# Side chains at the interface of a minibinder and a PepSY-like domain

The target was a putative beta-lactamase-inhibitor-like PepSY-like domain-containing protein from Saprospirales, possibly represented by a single domain.

Target sequence: MKYLMLITMLSFGILSTSCAQNQKAAPAAVQAAFKAKFPTVQKAKWDLEEEGEWEAEFKSGGKEMSANFKTDGTWMEMETKLEESNLPQAVKDAIAAQFAGYKAEEAALVETPAQPAAYEVELEKGDTTVEALFNADGTLLKQKTEKEDDDDGKGKGSDDKE

Starting minibinder: MSLKEEYEEFYEEFLARAKKLEASGFSADGFQEFKMLVNRLEVELQELRNKSDGDEEAREFYDEMIAKVQKFQPNPDDLKELIEAAKEVKELL

Backbone model:
């Protein structure tokens, strides 16, 4: 029950310093898998994630994309950055119905072997951030809610007197 | 790159992958690979629809195309319909 998948899905370019030190070409198996999956893509920026996972960042058809592979070439995940206005209407309707008052800040189409298409949306309202994953038909699949630290460090607001 | 050029680049890959899906006999692996292009077609159509603000005829056209994409199942008849839809969009641009 780790939330690693949602965090990983939204961390375009957010990576530990290990990415900077791994400017090497990706392994042959990874490059072959990438070429098979994206045969028309000419250039990709490769970064080594932790624990033998390689990420390609590239553009295709004018869209910013990333794809992740294990060192042996096994495909793990692909993301396509979207403007929130370009989400499927059913997803936009579901946001309006279930997250009234939240503002969509980032959106992506996420595809994995286990989840062939889902829309990941970062929703914000005040100090609260929700990372929500929807099916194309607007069904909410997962959500992760985080609040800013105004809850963490404040044990003592105005005092205990009433 | 213009909107038309971006769509045409996508369209060429879409057709190539559709042919691979047919050649695989609509295998599960072939469909998984093609599904990413189906998903991208919907993204492209949503963008084109949004850029047609104030043009009701164009928005209705893109809505019809989106409906075809959203109901797609991996069979020959649906694939033909989807290829025709993608082609109609290309010709409109």
């Amino acid at each position: 029950m780790k939330y690693l998948m949602l965090i990983t899905m939204l961390s375009f370019g957010i990576l530990s310093t290990s990415c900077a030190q791994n400017q090497k070409a990706a392994p042959a198996a990874v490059q072959a898998a990438f070429k098979a999956k994206f045969p028309t893509v000419q250039k990709a920026k490769w970064d080594l994630e932790e624990e033998g996972e390689w990420e390609a960042e590239f553009k295709s058809g004018g869209k910013e994309m990333s794809a992740n592979f294990k060192t042996d070439g096994t495909w793990m995940e692909m993301e396509t950055k979207l403007e929130e206005s370009n989400l499927p209407q059913a997803v936009k309707d579901a946001i309006a119905a279930q997250f009234a008052g939240y503002k969509a800040e980032e959106a992506a189409l996420v595809e994995t072997p286990a989840q062939p298409a889902a829309y990941e949306v970062e929703l914000e309202k005040g100090d609260t951030t929700v990372e929500a994953l929807f099916n194309a038909d607007g069904t909410l699949l997962k959500q992760k809610t985080e609040k800013e630290d105004d809850d963490d460090g404040k044990g003592k607001g105005s005092d205990d007197k009433e | 790159m213009s909107l038309k050029e971006e769509y045409e680049e996508f369209y060429e890959e879409f057709l190539a992958r559709a042919k691979k899906l047919e050649a695989s006999g609509f295998s599960a692996d072939g469909f998984q690979e093609f599904k990413m292009l189906v998903n991208r077609l919907e993204v492209e159509l949503q963008e084109l629809r949004n850029k047609s603000d104030g043009d009701e005829e164009a928005r209705e056209f893109y809505d019809e195309m989106i409906a075809k994409v959203q109901k797609f199942q991996p069979n020959p008849d649906d694939l033909k319909e989807l290829i025709e839809a993608a082609k109609e969009v290309k010709e409109l641009l």

All structures and effects on binding described here came from computer prediction, not from experiments.

## The target-facing side of helix 2

The first mutant carried p.Arg40Trp in the binder's helix 2. Arg40 had hydrogen-bonded to the backbone of target Ser60 and lain against target Lys63. The modelled interface deteriorated sharply, and the starting design remained the current lead. The mutant could not be placed on the target with confidence, so there were no reliable new contacts to inspect. A rigid indole probably could not replace a slender, flexible side chain that reached a backbone oxygen with its polar tip.

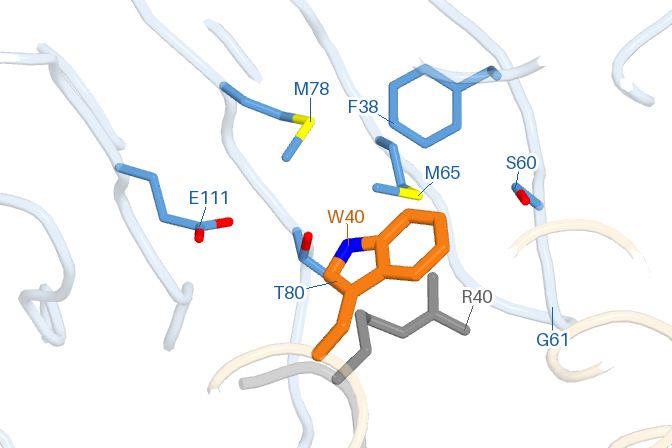
The p.Arg40Trp substitution near target Ser60, Gly61 and Met78, with the old side chain in gray, the new one in orange and target residues in blue. The close-ups each come from a single predicted structure, whose polar contacts are dashed; the text follows the consensus of the predictions, so the two can differ.

Further along the helix, p.Glu47Ile replaced a glutamate that formed a salt bridge with target Lys63 and touched target Asn86. This mutant came out ahead in the prediction and became the current lead. Ile47 gave up the salt bridge but stayed against Asn86. In helix 1, binder Glu9 gained contacts with target Ser60 and Gly61, while binder Arg17 lost its backbone hydrogen bonds to the target. The salt bridge may have been expendable because binder Glu44 had also paired with Lys63, and a nonpolar side chain costs less to strip of water than a carboxylate.

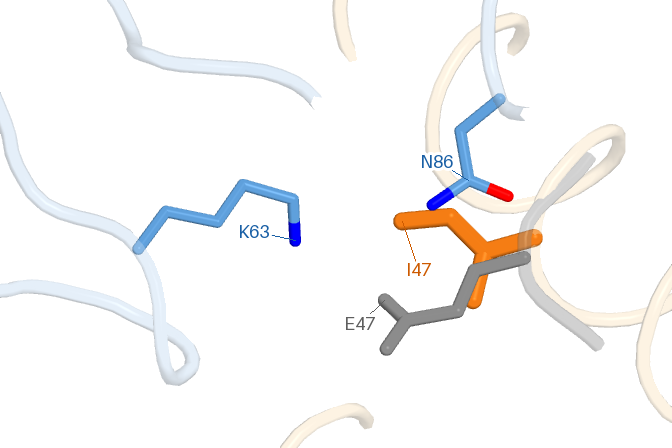
The p.Glu47Ile substitution beside target Lys63 and Asn86.

The substitution p.Lys35His altered a binder lysine that rested on target Pro116. The modelled interface was essentially unchanged, and Lys35 was retained. His35 made no lasting contact with the target, although binder Met36 now reached target Met78 and binder Asn39 hydrogen-bonded to target Glu111. Either the proline contact was worth little or these adjustments offset its loss.

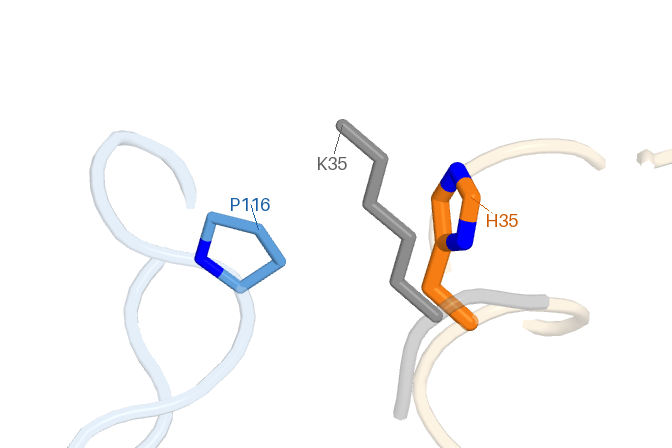
The p.Lys35His substitution near target Pro116.

## Helix 1, the target's loops and neighboring helix 2 sites

One mutant combined p.Glu6Ser with p.Ile47Asn. Binder Glu6 had lain over the loop formed by target Gly61 and Gly62, and Ile47 against target Asn86. The result was a large predicted loss, and neither substitution was kept. Ser6 fell out of contact, and binder Glu9 also lost its hold on Ser60 and Gly61. Asn47 still touched Asn86 and even hydrogen-bonded to it, a reminder that a new hydrogen bond may merely replace one to water. Loosening at the glycine loop and the return of polarity at position 47 were both plausible causes, which this mutant could not separate.

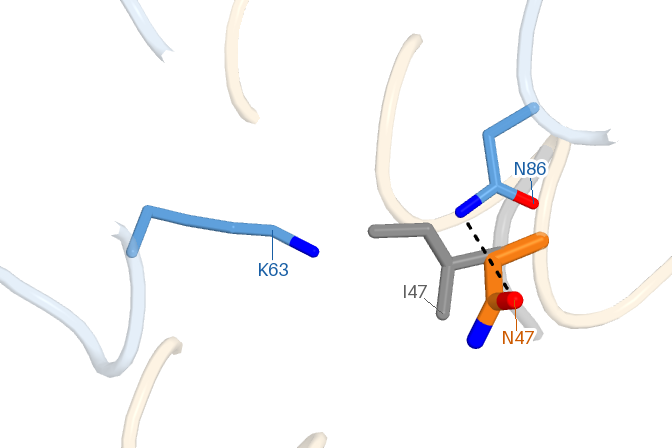
The p.Ile47Asn substitution with target Lys63 and Asn86.

Both p.Glu13Gln and p.Arg17Leu fell in helix 1. Binder Glu13 had lain along target Phe38, Pro39 and Thr40, hydrogen-bonding to the threonine's side chain and backbone, while binder Arg17 touched Pro39. The pair was computed to be strongly unfavorable and was set aside. Leu17 preserved the proline contact, but Gln13 left Thr40 and bonded to target Ser60. A carboxylate is well suited to accepting hydrogen bonds from a hydroxyl and a backbone amide together, so the loss of that arrangement was a likely contributor, though the leucine could not be cleared.

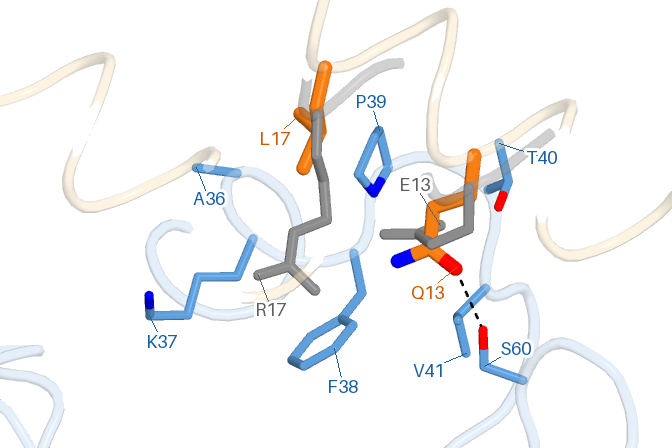
The p.Glu13Gln and p.Arg17Leu substitutions with target Lys37, Phe38, Pro39, Thr40 and Ser60.

Next, p.Glu13Arg was paired with p.Gln32Arg. Glu13 had the same contacts around target Thr40, and binder Gln32, in helix 2, touched target Pro113 and bonded to its backbone. This mutant came out behind in the prediction, leaving the current lead in place. Arg13 bonded to the backbone of target Lys37 but brought its positive charge close to that lysine's, and Arg32 only grazed the target. Binder Arg17 gained a salt bridge with target Glu111, which binder Glu33 also approached with a like charge. Both mutants lacking Glu13 had thus lost the Thr40 bonds, suggesting that these mattered, although each carried a second substitution.

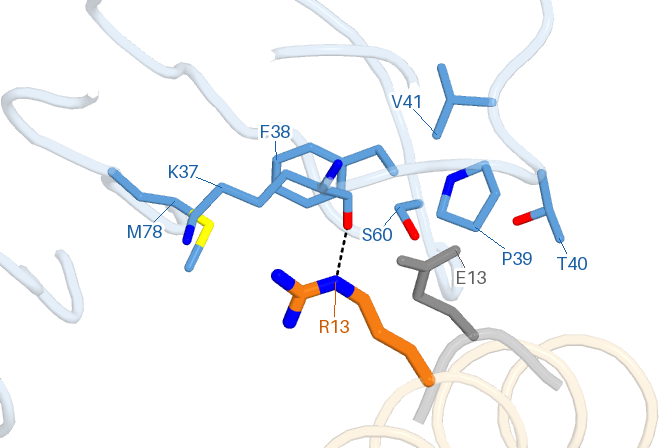
The p.Glu13Arg substitution near target Lys37, Phe38 and Thr40.

The substitutions p.Glu9Ser and p.Lys35Glu were made together. Binder Glu9 had touched target Ser60 and Gly61 and bonded to the glycine's backbone, while binder Lys35 rested on target Pro116. The modelled interface deteriorated, so both were dropped. Glu35 still met the proline, whereas Ser9 touched only Gly61, without the hydrogen bond. Serine may have been too short to engage the loop fully. However, Glu9 had lost its contacts in the p.Lys35His mutant with no net predicted cost, so the charge reversal at position 35 might also have contributed.

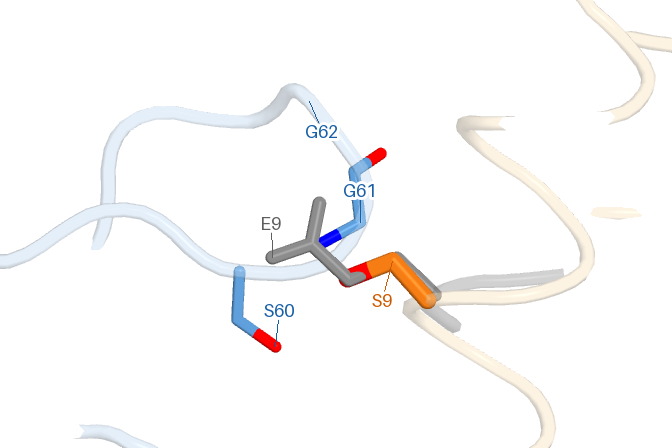
The p.Glu9Ser substitution beside target Ser60, Gly61 and Gly62.

## Helix 2 along the target's strands and around Pro88

Aromatic rings entered helix 2 with p.Met36His and p.Gln46Tyr. Binder Met36 had contacted target Trp75, Glu111 and Pro116, and binder Gln46 had touched target Asn86 and Pro88. The combination gave a predicted gain and became the current lead. His36 lay against target Met78 and hydrogen-bonded to Glu111, while Tyr46 settled on Pro88. Histidine can combine packing with hydrogen bonding, and aromatic faces often stack well on proline, so either could have helped. The whole binder also shifted, rearranging the contacts of helix 1 with the glycine loop, which made the credit harder to assign.

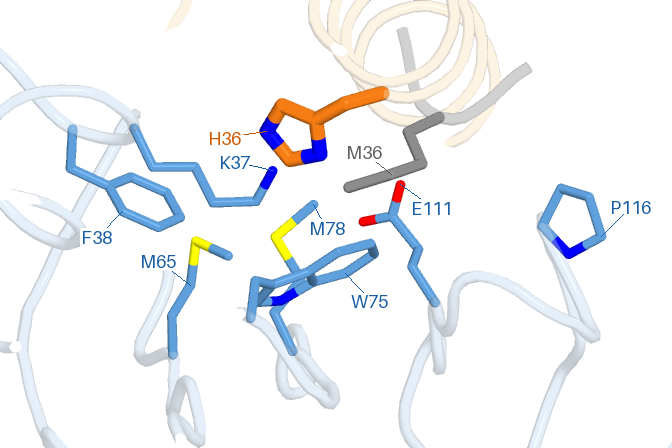
The p.Met36His substitution among target Trp75, Met78, Glu111 and Pro116.

The pair p.Ile47Leu and p.Asn50Gln changed adjacent turns of the binder helix. Ile47 had rested against target Asn86, and Asn50 had hydrogen-bonded to the same residue. The prediction came out about level, and the current lead stood. Leu47 formed a main-chain hydrogen bond with target Ser85, while the longer Gln50 touched Ser85 and bonded to target Lys92. These conservative substitutions apparently traded one set of contacts for another of similar value.

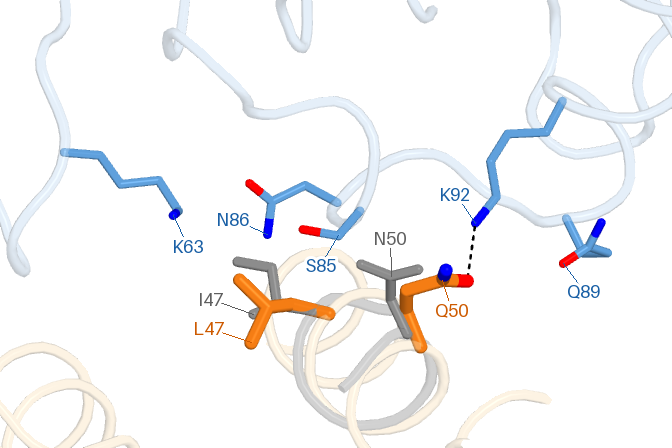
The p.Ile47Leu and p.Asn50Gln substitutions near target Ser85, Asn86 and Lys92.

Another mutant joined p.Arg17Met with p.Val43Leu. Binder Arg17 by then bonded to the backbone of target Lys37 and touched target Phe38, while binder Val43 sat on target Leu82 and Leu109. The modelled interface improved, and both substitutions passed into the current lead. Leu43 kept both leucine contacts and extended to target Tyr119, probably filling this hydrophobic patch more completely. Met17 lay against target Lys37 and Pro39, with no positive charge to oppose the lysine's. Both changes made chemical sense, but neither was tested alone.

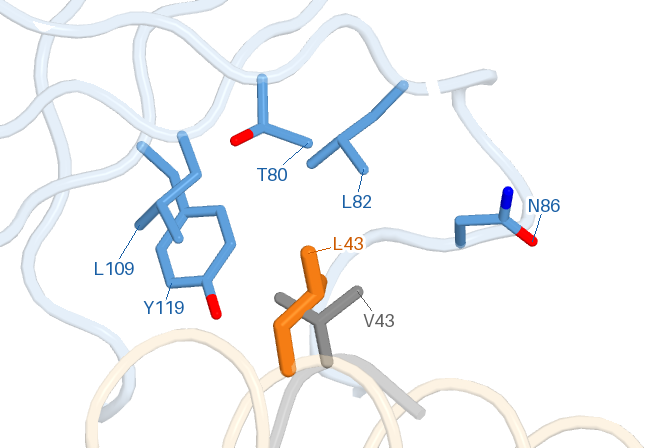
The p.Val43Leu substitution with target Leu82, Leu109 and Tyr119.

With p.Lys19Arg and p.Tyr46Gln, one substitution changed a binder lysine that had no persistent target contact, and the other restored the original residue where Tyr46 covered target Pro88 and Ala136. The pair was computed to be unfavorable and was not retained. Arg19 stayed clear of the target, and Gln46 merely brushed Pro88. Because the change at position 19 was conservative and away from the interface, losing the ring was the more likely cause.

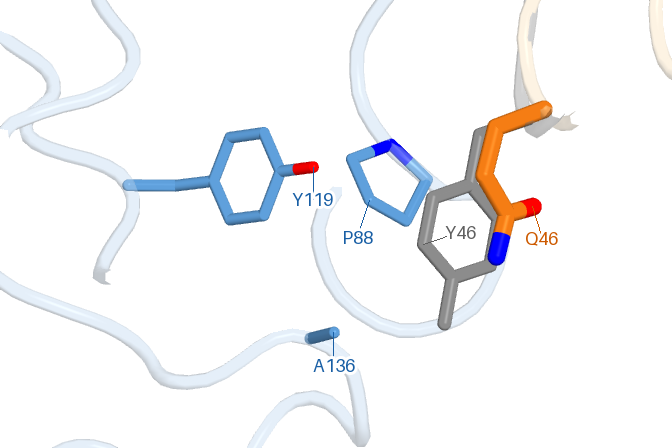
The p.Tyr46Gln substitution near target Pro88 and Ala136.

## Sites on helices 1, 2 and 4

In helix 1, p.Glu8Leu and p.Lys20Ile replaced charged residues with nonpolar ones. Binder Glu8 had no regular partner on the target, and binder Lys20 bonded to the backbone of target Ala36. There was no appreciable predicted change, so the current lead was kept. Leu8 remained out of contact, while Ile20 touched target Pro39 and binder Met17 lost its contact with target Lys37. The added hydrophobic surface seemed to bring no net benefit.

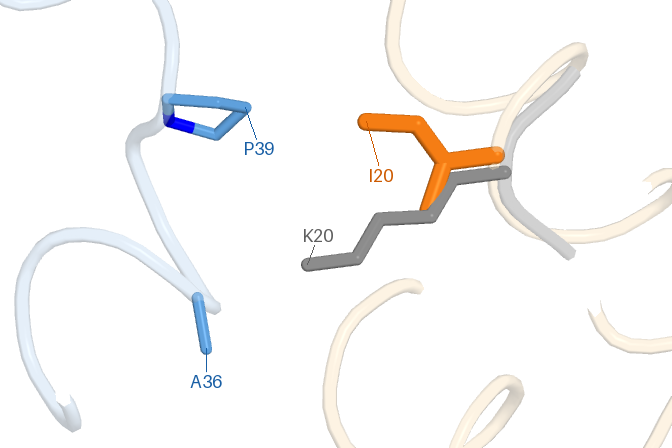
The p.Lys20Ile substitution beside target Ala36 and Pro39.

The single substitution p.Tyr46Trp enlarged the binder ring that lay on target Pro88 and Ala136. It produced a predicted loss, and Tyr46 stayed. Trp46 touched Pro88 but not Ala136, and binder Leu43 lost its contact with target Tyr119. The bulkier indole probably fitted less well and disturbed the neighboring packing. Together with the glutamine result, this suggested that the site favored tyrosine's particular size and shape.

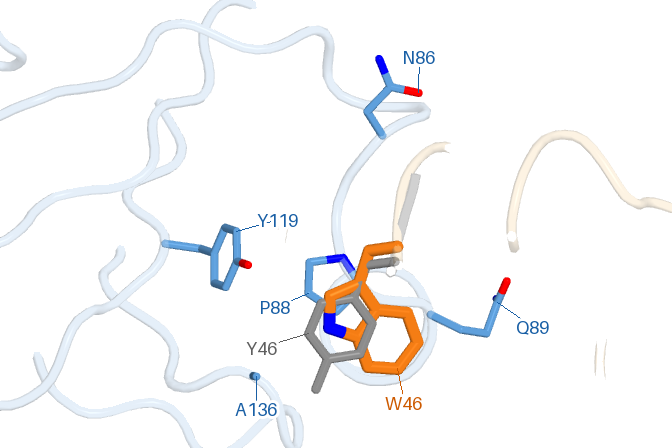
The p.Tyr46Trp substitution among target Pro88, Tyr119 and Ala136.

In the binder's helix 4, p.Leu92Lys changed a leucine that did not engage the target. The substitution was computed to be about neutral and was not carried forward. Lys92 made no contact either, as expected so far from the interface. Binder Glu9 lost a hydrogen bond to the backbone of target Gly62, for no evident reason.

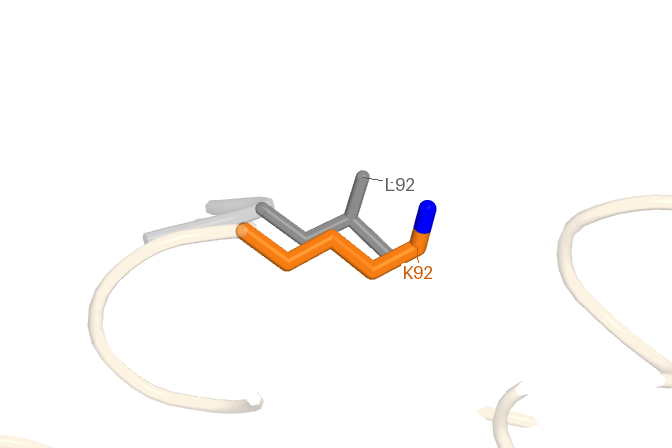
The p.Leu92Lys substitution, with no target residue near enough to be drawn.

The substitution p.Lys20Glu reversed the charge of the binder residue that bonded to the backbone of target Ala36. The modelled interface held steady, and Lys20 was retained. Glu20 had no stable contact with the target, while binder Glu33 gained a salt bridge with target Lys37. Since the Ile20 mutant had behaved similarly, the Ala36 bond appeared dispensable, or at least easy to compensate for.

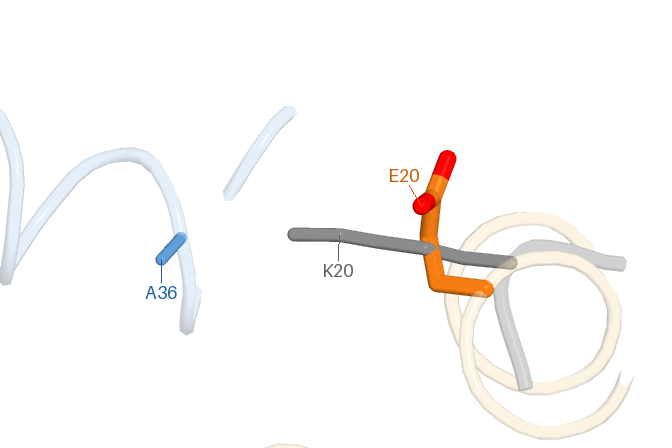
The p.Lys20Glu substitution near target Ala36.

## The whole interface

The best design overall carried p.Arg17Met, p.Met36His, p.Val43Leu, p.Gln46Tyr and p.Glu47Ile. It came out far ahead of the starting design in the prediction, and its interface was modelled with confidence.

Final minibinder: MSLKEEYEEFYEEFLAMAKKLEASGFSADGFQEFKHLVNRLELELYILRNKSDGDEEAREFYDEMIAKVQKFQPNPDDLKELIEAAKEVKELL

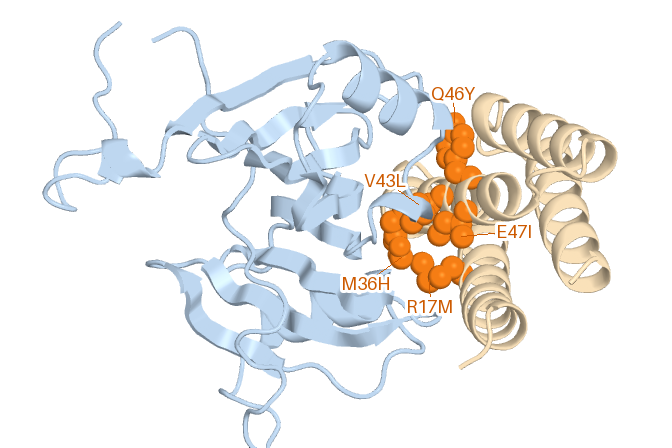
The final complex, with the target in pale blue, the binder in pale orange and the side chains that differ from the start as orange spheres.

On the binder's helix 2, the predictions favored a long hydrogen-bond donor, Arg40, reaching the backbone of target Ser60 and Gly61, with binder Glu44 pairing with nearby target Lys63. They favored fitted, largely nonpolar side chains beyond it: Leu43 on target Leu82, Leu109 and Tyr119, Tyr46 on target Pro88 and Ala136, and Ile47 against target Asn86, where leucine also seemed tolerated. Binder His36 ended up against target Lys37, Phe38 and Met78, and binder Asn39 bonded to target Glu111.

On helix 1, the predictions favored keeping Glu13 as a hydrogen-bond acceptor for target Thr40 and the long side chains of Glu6 and Glu9 over the target's glycine loop, with uncharged Met17 against target Lys37 and Pro39. These preferences, like those for His36 and Leu43, rested on paired substitutions and were less certain. Changes at binder positions 8, 20 and 92 made little computed difference.

The predictions argued most directly against tryptophan at binder positions 40 and 46. More tentatively, they disfavored replacing Glu13, shortening Glu6 or Glu9 to serine, and placing polar side chains at positions 46 and 47 where Tyr46 and Ile47 had fitted.